# Antibody variants against a DUF1330 domain-containing protein

The target was a DUF1330 domain-containing protein from Pseudomonadota.

Target sequence: MPAAYMIVQIKITREEGWPEYRQKVAELFARHGGRHLVRGGPVEVLEGSYDGRRLVIFEFPSMDVIRSVWDSPDYAEVKKLREGAGELDVWAVPGV

Starting Fv, with heavy (HC) and light (LC) chains each numbered sequentially: VH: EVQLVQSGAEVKKPGESLKISCKGSGYTSTNFLLAWVRQMPGKGLEWMGMILFGSGYTRYSPSFQGQVTISADKSITTAYLQWSSLKASDTAMYYCAREDDGLEKYEEYWGQGTLVTVSS VL: DIVMTQTPLSSPVTLGQPASISCRSSQSLVKDDGITFLSWLQQRPGQPPRLLIYKVSNRASGVPDRFSGSGAGTDFTLKISRVEAEDVGVYYCMQDQLLLGTFGGGTKVEIK

A model of the two together, with the target as the first chain:
């Protein structure tokens, strides 16, 4: 089964809660085989435009694992730490 | 509190199939990791493989890949370890272990073990 | 596959004295996020294993404070500050980075 990727674009609009969210989500995702591939480093634009949001990419063992973790009660609780405090797009895509 | 109760001891002959179980109770989540661990008589612990209950994703130690099958029935919170053809060298104690990774507190639970004896 | 090497294989200890157990991994256990999934387990004679220490240095529920874990990278240590009779058993380190676990070979602690 191919690895899968969770792609996160974040604009933080209220900082409170984000340090704790980042710590707890990293541990939760790692418990399910997730690991950071991109951790908000600088984006170099080679063509087109970029909206300036922070980019994070996780690798997971499969799309099914991503869905299971995302929909878990544990993640729902962690997510509360950032509720209303950012503008996010979160995508899951299969690898090859 | 989580409890893991394993199926009873087994006495089998080489070539027979076997499926042993590990049933959990007292949990708050179905999205957890459960591992199977072998301990041969007088020997140390060997990690065999795991299953993520939420997704059914399994991973095996290279030594056990293709030798056993790990599965789960989420509806009854039960994991299984299965052989299609037992060997005498499969004689061992088998444990299941669950990691319960709650937001406030990390917990790990172990079953009582299932003794499997394979002899002619 | 990550190999975990424990030393010593046997640690006879005078009651009330300290014991120290070393565990070395064949590669670094530090993830990019700084999280290290290194555990110590205790197996008393005739019993299932039980968790003592998780994530290098955190004591599990009900584990006395005479047990402590430390280390980073590839080198990890379990210490028992004052060995008691109930501490007799075999101790294992274990890692499960990327959902692929391995145990050390075990260290038998016994009263001499």

All structures and outcomes came from computational prediction, and none was measured experimentally.

## CDR-H3, CDR-H2 and the light-chain loops

The first design, HC Tyr106Glu + LC Lys55Val, made the modelled interaction much weaker than that of the starting Fv, which remained the template. In CDR-H3, HC Tyr106 had rested against target Arg31, while LC Lys55 in CDR-L2 had formed a salt bridge with Glu27 on the same target helix. The variant could not be placed reliably, and either replacement may have been responsible.

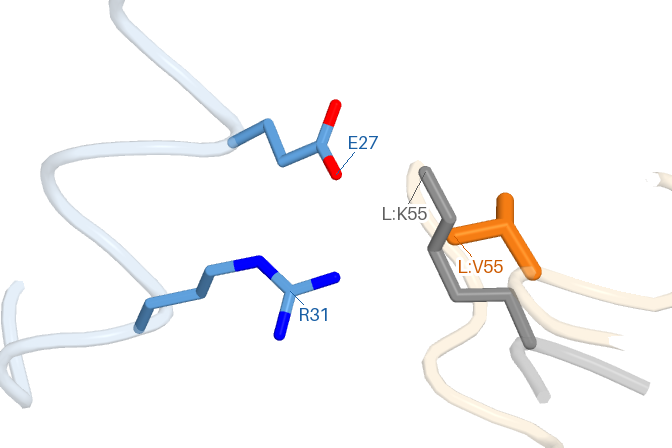
LC Lys55Val is shown near target Glu27 and Arg31, with the old side chain gray, the new one orange and target residues blue. In every panel, a dashed line is a polar contact in that particular model; the description keeps to bonds found in a majority of the models.

HC Ser55Asn, in CDR-H2, greatly weakened the modelled interaction. The serine had fitted against target Asp64 and Val65. No dependable pose emerged with asparagine, perhaps because this helical surface left little room for a larger side chain.

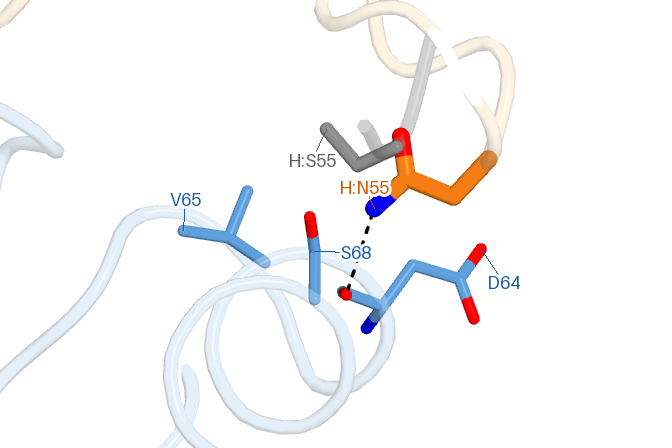
HC Ser55Asn is shown with target Asp64, Val65 and Ser68.

With HC Ser55Ala + LC Asp33Leu, the modelled interaction became stronger, and this design became the template. Alanine kept the contacts with target Asp64 and Val65. In CDR-L1, leucine retained the aspartate's contact with target Ala26 and also reached Arg39. Both replacements may have improved nonpolar packing, but their contributions were not separated.

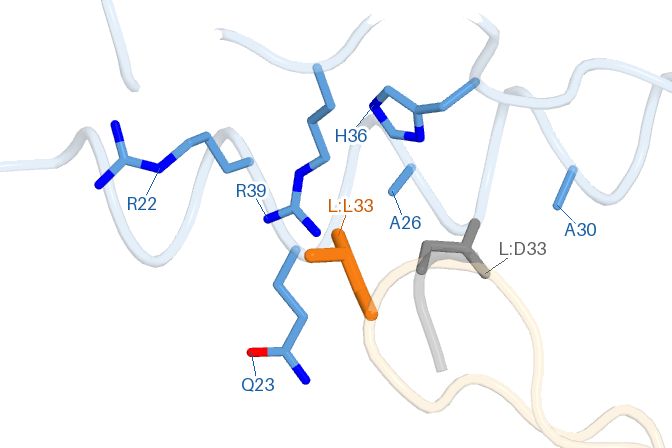
LC Asp33Leu is shown among target Gln23, Ala26, His36 and Arg39.

LC Asp96Gly, in CDR-L3, left the modelled interaction essentially unchanged and was not retained. Neither residue touched the target consistently. Contacts elsewhere shifted without net benefit: LC Leu33 gained target Phe29, for example, while LC Ile35 lost target Ala26.

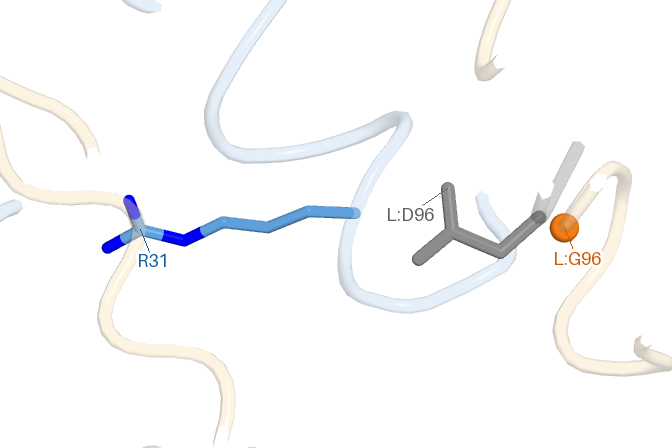
LC Asp96Gly is shown with target Arg31.

## The loops around target Arg31, His32 and Val65

HC Asn31Met + HC Tyr106Val gave a far weaker modelled interaction than the template. In CDR-H1, the asparagine had hydrogen-bonded to target His32 and Ser68, while the tyrosine had lain against target Arg31. Methionine lacks the amide and valine the broad ring, but the new pose was uncertain and neither loss could be singled out.

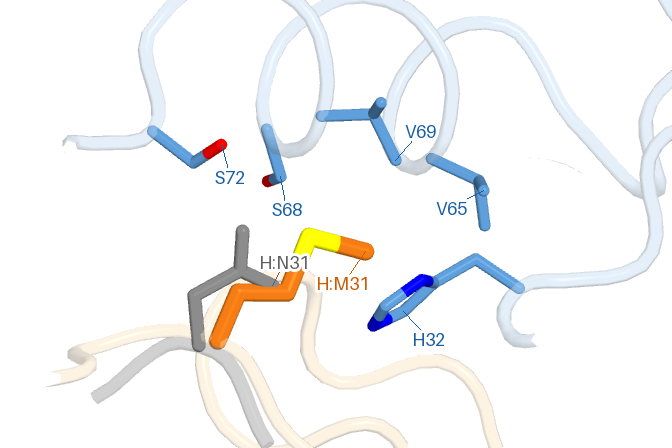
HC Asn31Met is shown near target His32, Ser68 and Ser72.

After HC Ala55His, the modelled interaction weakened sharply. Alanine had sat against target Asp64 and Val65, whereas histidine yielded no trustworthy arrangement. Together with the asparagine result, this suggested that only small residues fitted here.

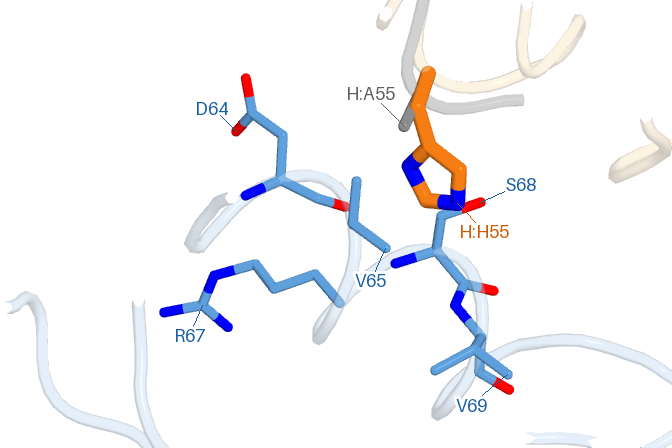
HC Ala55His is laid onto the earlier design's pose beside target Asp64, Val65 and Ser68.

The CDR-L3 pair LC Asp96Arg + LC Leu99Val made the modelled interaction much weaker. The aspartate had made no persistent contact, but the leucine had covered target His32 and Gly33. Shortening it, or adding positive charge near an arginine-bearing surface, could have been costly. The variant's position was too uncertain to tell.

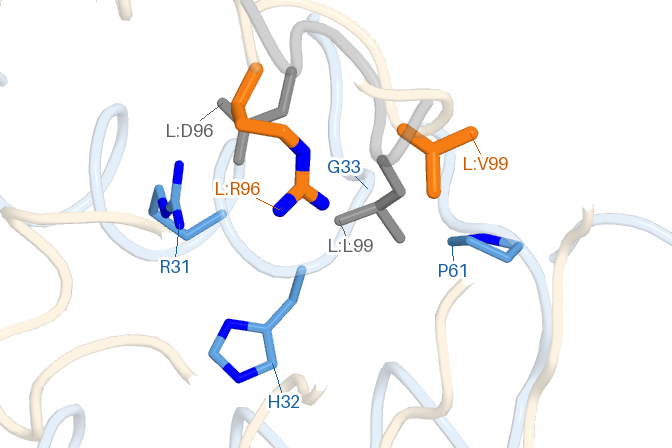
LC Asp96Arg + LC Leu99Val is laid onto the earlier design's pose near target Arg31, His32 and Gly33.

LC Phe37Tyr, in CDR-L1, weakened the modelled interaction. Phenylalanine had lain against target Ala30 and Arg31, and the tyrosine design had no well-defined pose. The added hydroxyl may have been crowded or lacked a hydrogen-bonding partner.

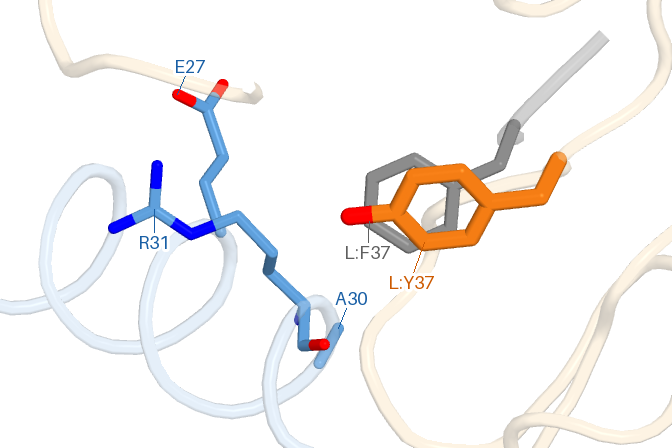
LC Phe37Tyr is shown with target Glu27, Ala30 and Arg31.

HC Tyr57Phe, in CDR-H2, made no appreciable difference to the modelled interaction, so the template kept tyrosine. Both rings rested on target Pro61 and Val65, suggesting that this nonpolar patch had little use for the hydroxyl.

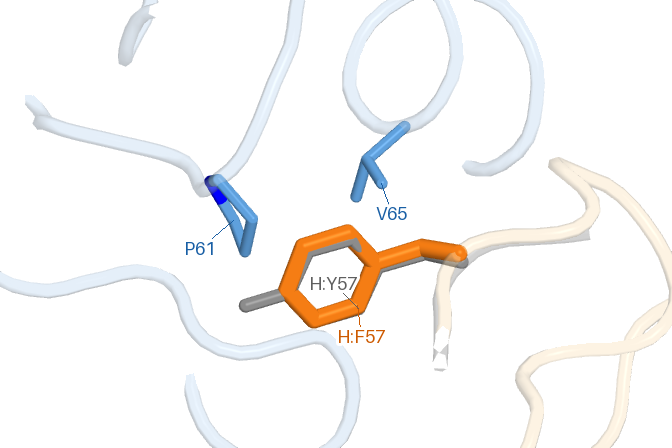
HC Tyr57Phe is shown against target Pro61 and Val65.

## The heavy-chain loops along the target helices

With HC Asp101Leu, in CDR-H3, the modelled interaction grew much stronger, and the design became the template. Aspartate had formed a salt bridge with target Arg31 but had also lain near the like charge of target Glu27. Leucine settled against target His32, and the backbones of HC Asp100 and HC Gly102 gained hydrogen bonds to target Arg31. HC Leu103 exchanged contact with target Val78 for Glu27. Relief of repulsion and a better-seated loop probably outweighed the lost salt bridge.

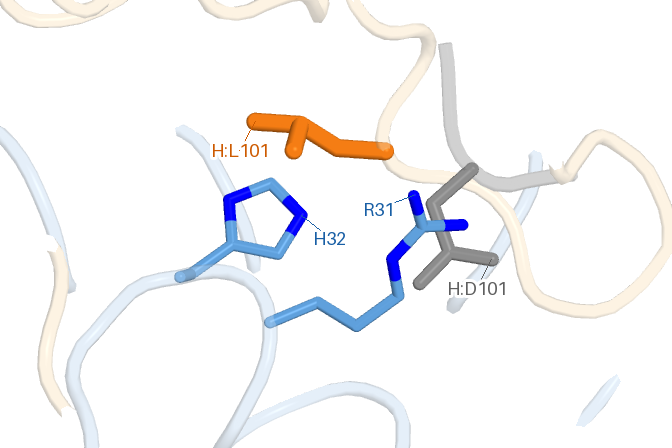
HC Asp101Leu is shown near target Arg31 and His32, with the old binder laid onto the new pose.

HC Leu52Trp, in CDR-H2, left the modelled interaction far weaker. Leucine had touched target Val65, and tryptophan additionally reached His32 and Ser68, but LC Leu98 lost its contact with target Arg35. The bulky indole may have gained local contact at the expense of the overall fit.

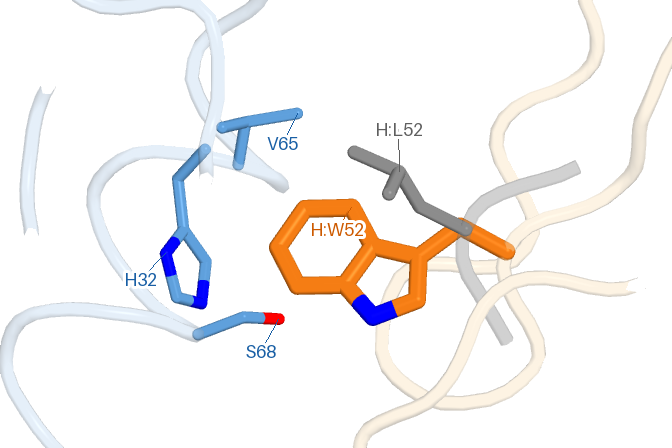
HC Leu52Trp is shown with target His32, Val65 and Ser68.

HC Leu103Asp, in CDR-H3, produced a weaker modelled interaction. Leucine had nestled among target Lys24, Glu27 and Leu28, whereas aspartate only grazed target Arg31 and Asp74. A new salt bridge between HC Glu104 and target Lys24 apparently failed to offset the lost hydrophobic packing.

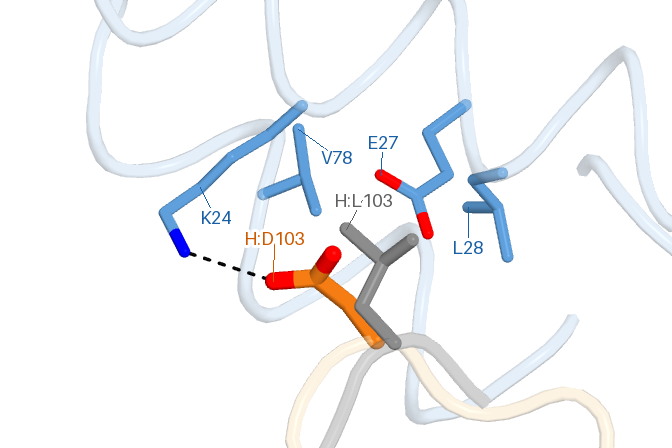
HC Leu103Asp is shown among target Lys24, Glu27, Leu28 and Val78.

With HC Leu52Tyr, the modelled interaction held about level, and leucine stayed in the template. Like tryptophan, tyrosine kept target Val65 and reached His32 and Ser68, but it also hydrogen-bonded to His32. Its narrower ring or that bond may explain why it was tolerated.

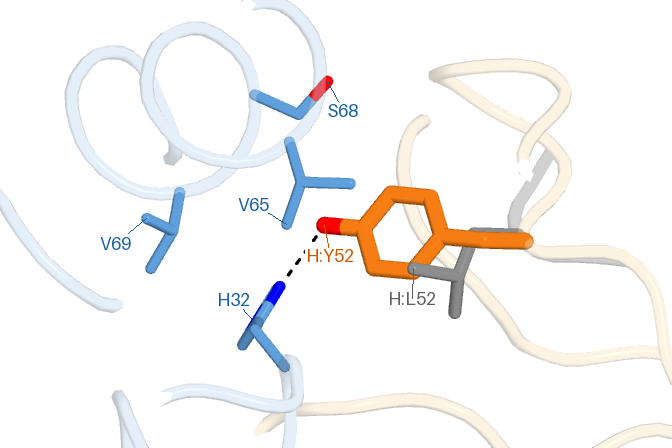
HC Leu52Tyr is shown beside target His32, Val65 and Ser68.

HC Tyr57Phe, repeated on the template carrying HC Leu101, again left the modelled interaction much as it was. The ring stayed against target Pro61 and Val65, and HC Glu104 gained a salt bridge with target Lys24 without evident benefit. The replacement was not carried forward.

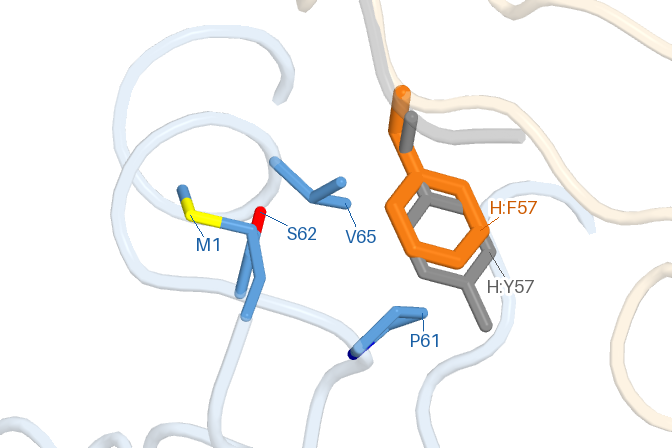
HC Tyr57Phe is shown near target Pro61, Ser62 and Val65.

HC Ser29Tyr, in CDR-H1, had no clear effect on the modelled interaction and was set aside. Serine had made no lasting contact, and even the much longer tyrosine merely brushed target Asp74, consistent with a peripheral position.

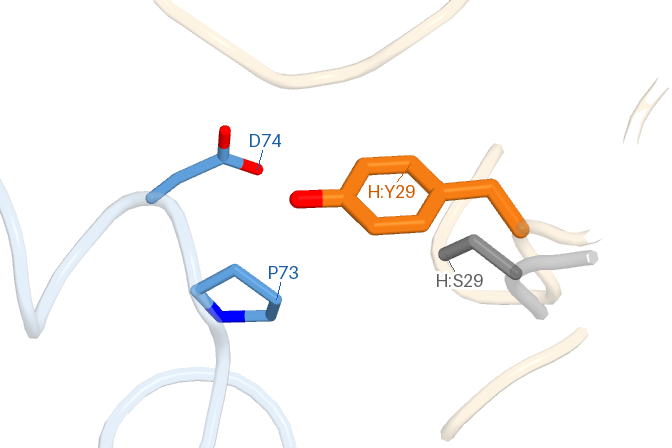
HC Ser29Tyr is shown with target Pro73 and Asp74.

## CDR-H3 and the target helix bearing Glu27

HC Leu103Ile strengthened the modelled interaction and entered the template. Isoleucine preserved the contacts with target Lys24, Glu27 and Leu28 and added Arg31, suggesting that its branching suited the helix better. The salt bridge from HC Glu104 to target Lys24 also appeared, but having accompanied weaker and unchanged designs, it was unlikely to explain the gain alone.

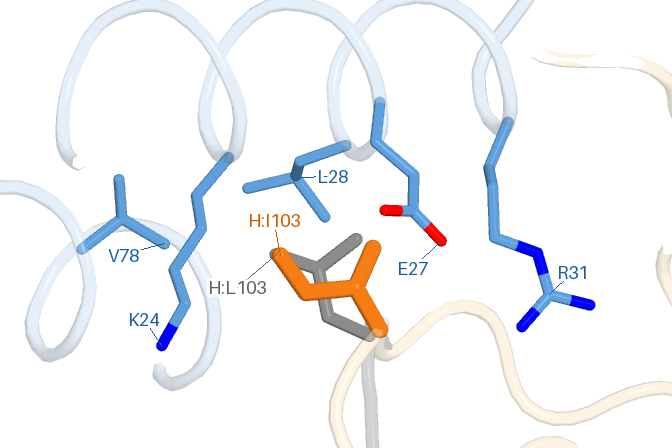
HC Leu103Ile is shown among target Lys24, Glu27, Leu28 and Arg31.

After HC Tyr106Gly, the modelled interaction was weaker, so tyrosine was retained. It had hydrogen-bonded to target Glu27 and leaned on Arg31. Glycine maintained neither contact, and HC Ile103 also lost touch with target Glu27, implying that the ring helped position the loop.

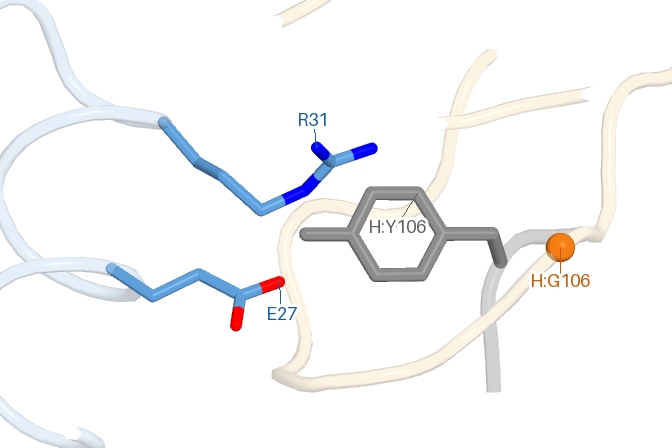
HC Tyr106Gly is shown with target Glu27 and Arg31.

## The interface as a whole

The best design carried HC Ser55Ala + HC Asp101Leu + HC Leu103Ile + LC Asp33Leu. Its interface was confidently predicted, and its modelled interaction was much stronger than that of the starting Fv.

Final sequence: VH: EVQLVQSGAEVKKPGESLKISCKGSGYTSTNFLLAWVRQMPGKGLEWMGMILFGAGYTRYSPSFQGQVTISADKSITTAYLQWSSLKASDTAMYYCAREDLGIEKYEEYWGQGTLVTVSS VL: DIVMTQTPLSSPVTLGQPASISCRSSQSLVKDLGITFLSWLQQRPGQPPRLLIYKVSNRASGVPDRFSGSGAGTDFTLKISRVEAEDVGVYYCMQDQLLLGTFGGGTKVEIK

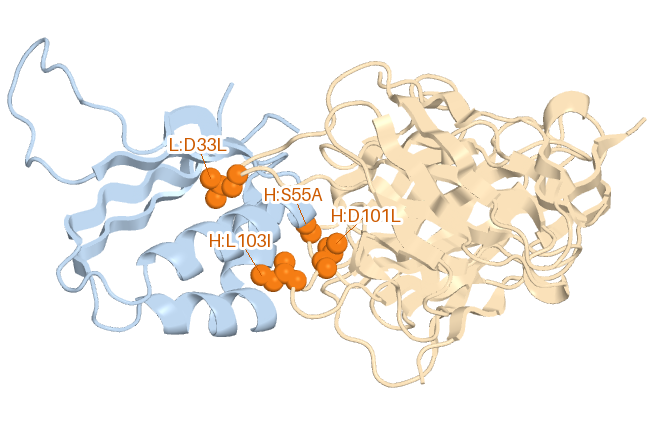
The final complex is shown with the target pale blue, the binder pale orange and side chains differing from the start as orange spheres.

The predictions favored a CDR-H3 that met the target helix from Lys24 to His32 with branched hydrophobic side chains, namely HC Leu101 and HC Ile103, supported by HC Tyr106. Target Arg31 was central, held by packing, backbone hydrogen bonds and a salt bridge from HC Glu99. On the light chain, LC Phe37 was preferred to tyrosine. LC Leu33, LC Lys55 and LC Leu99 supplied packing or complementary charge, although none was tested alone, and the same caveat applied to the hydrogen-bonding HC Asn31.

Around target Val65, the predictions favored a small residue at HC position 55, leucine or tyrosine at HC 52, and tyrosine or phenylalanine at HC 57. They argued against asparagine or histidine at HC 55, tryptophan at HC 52, aspartate at HC 101 or 103, and removal of the ring at HC 106.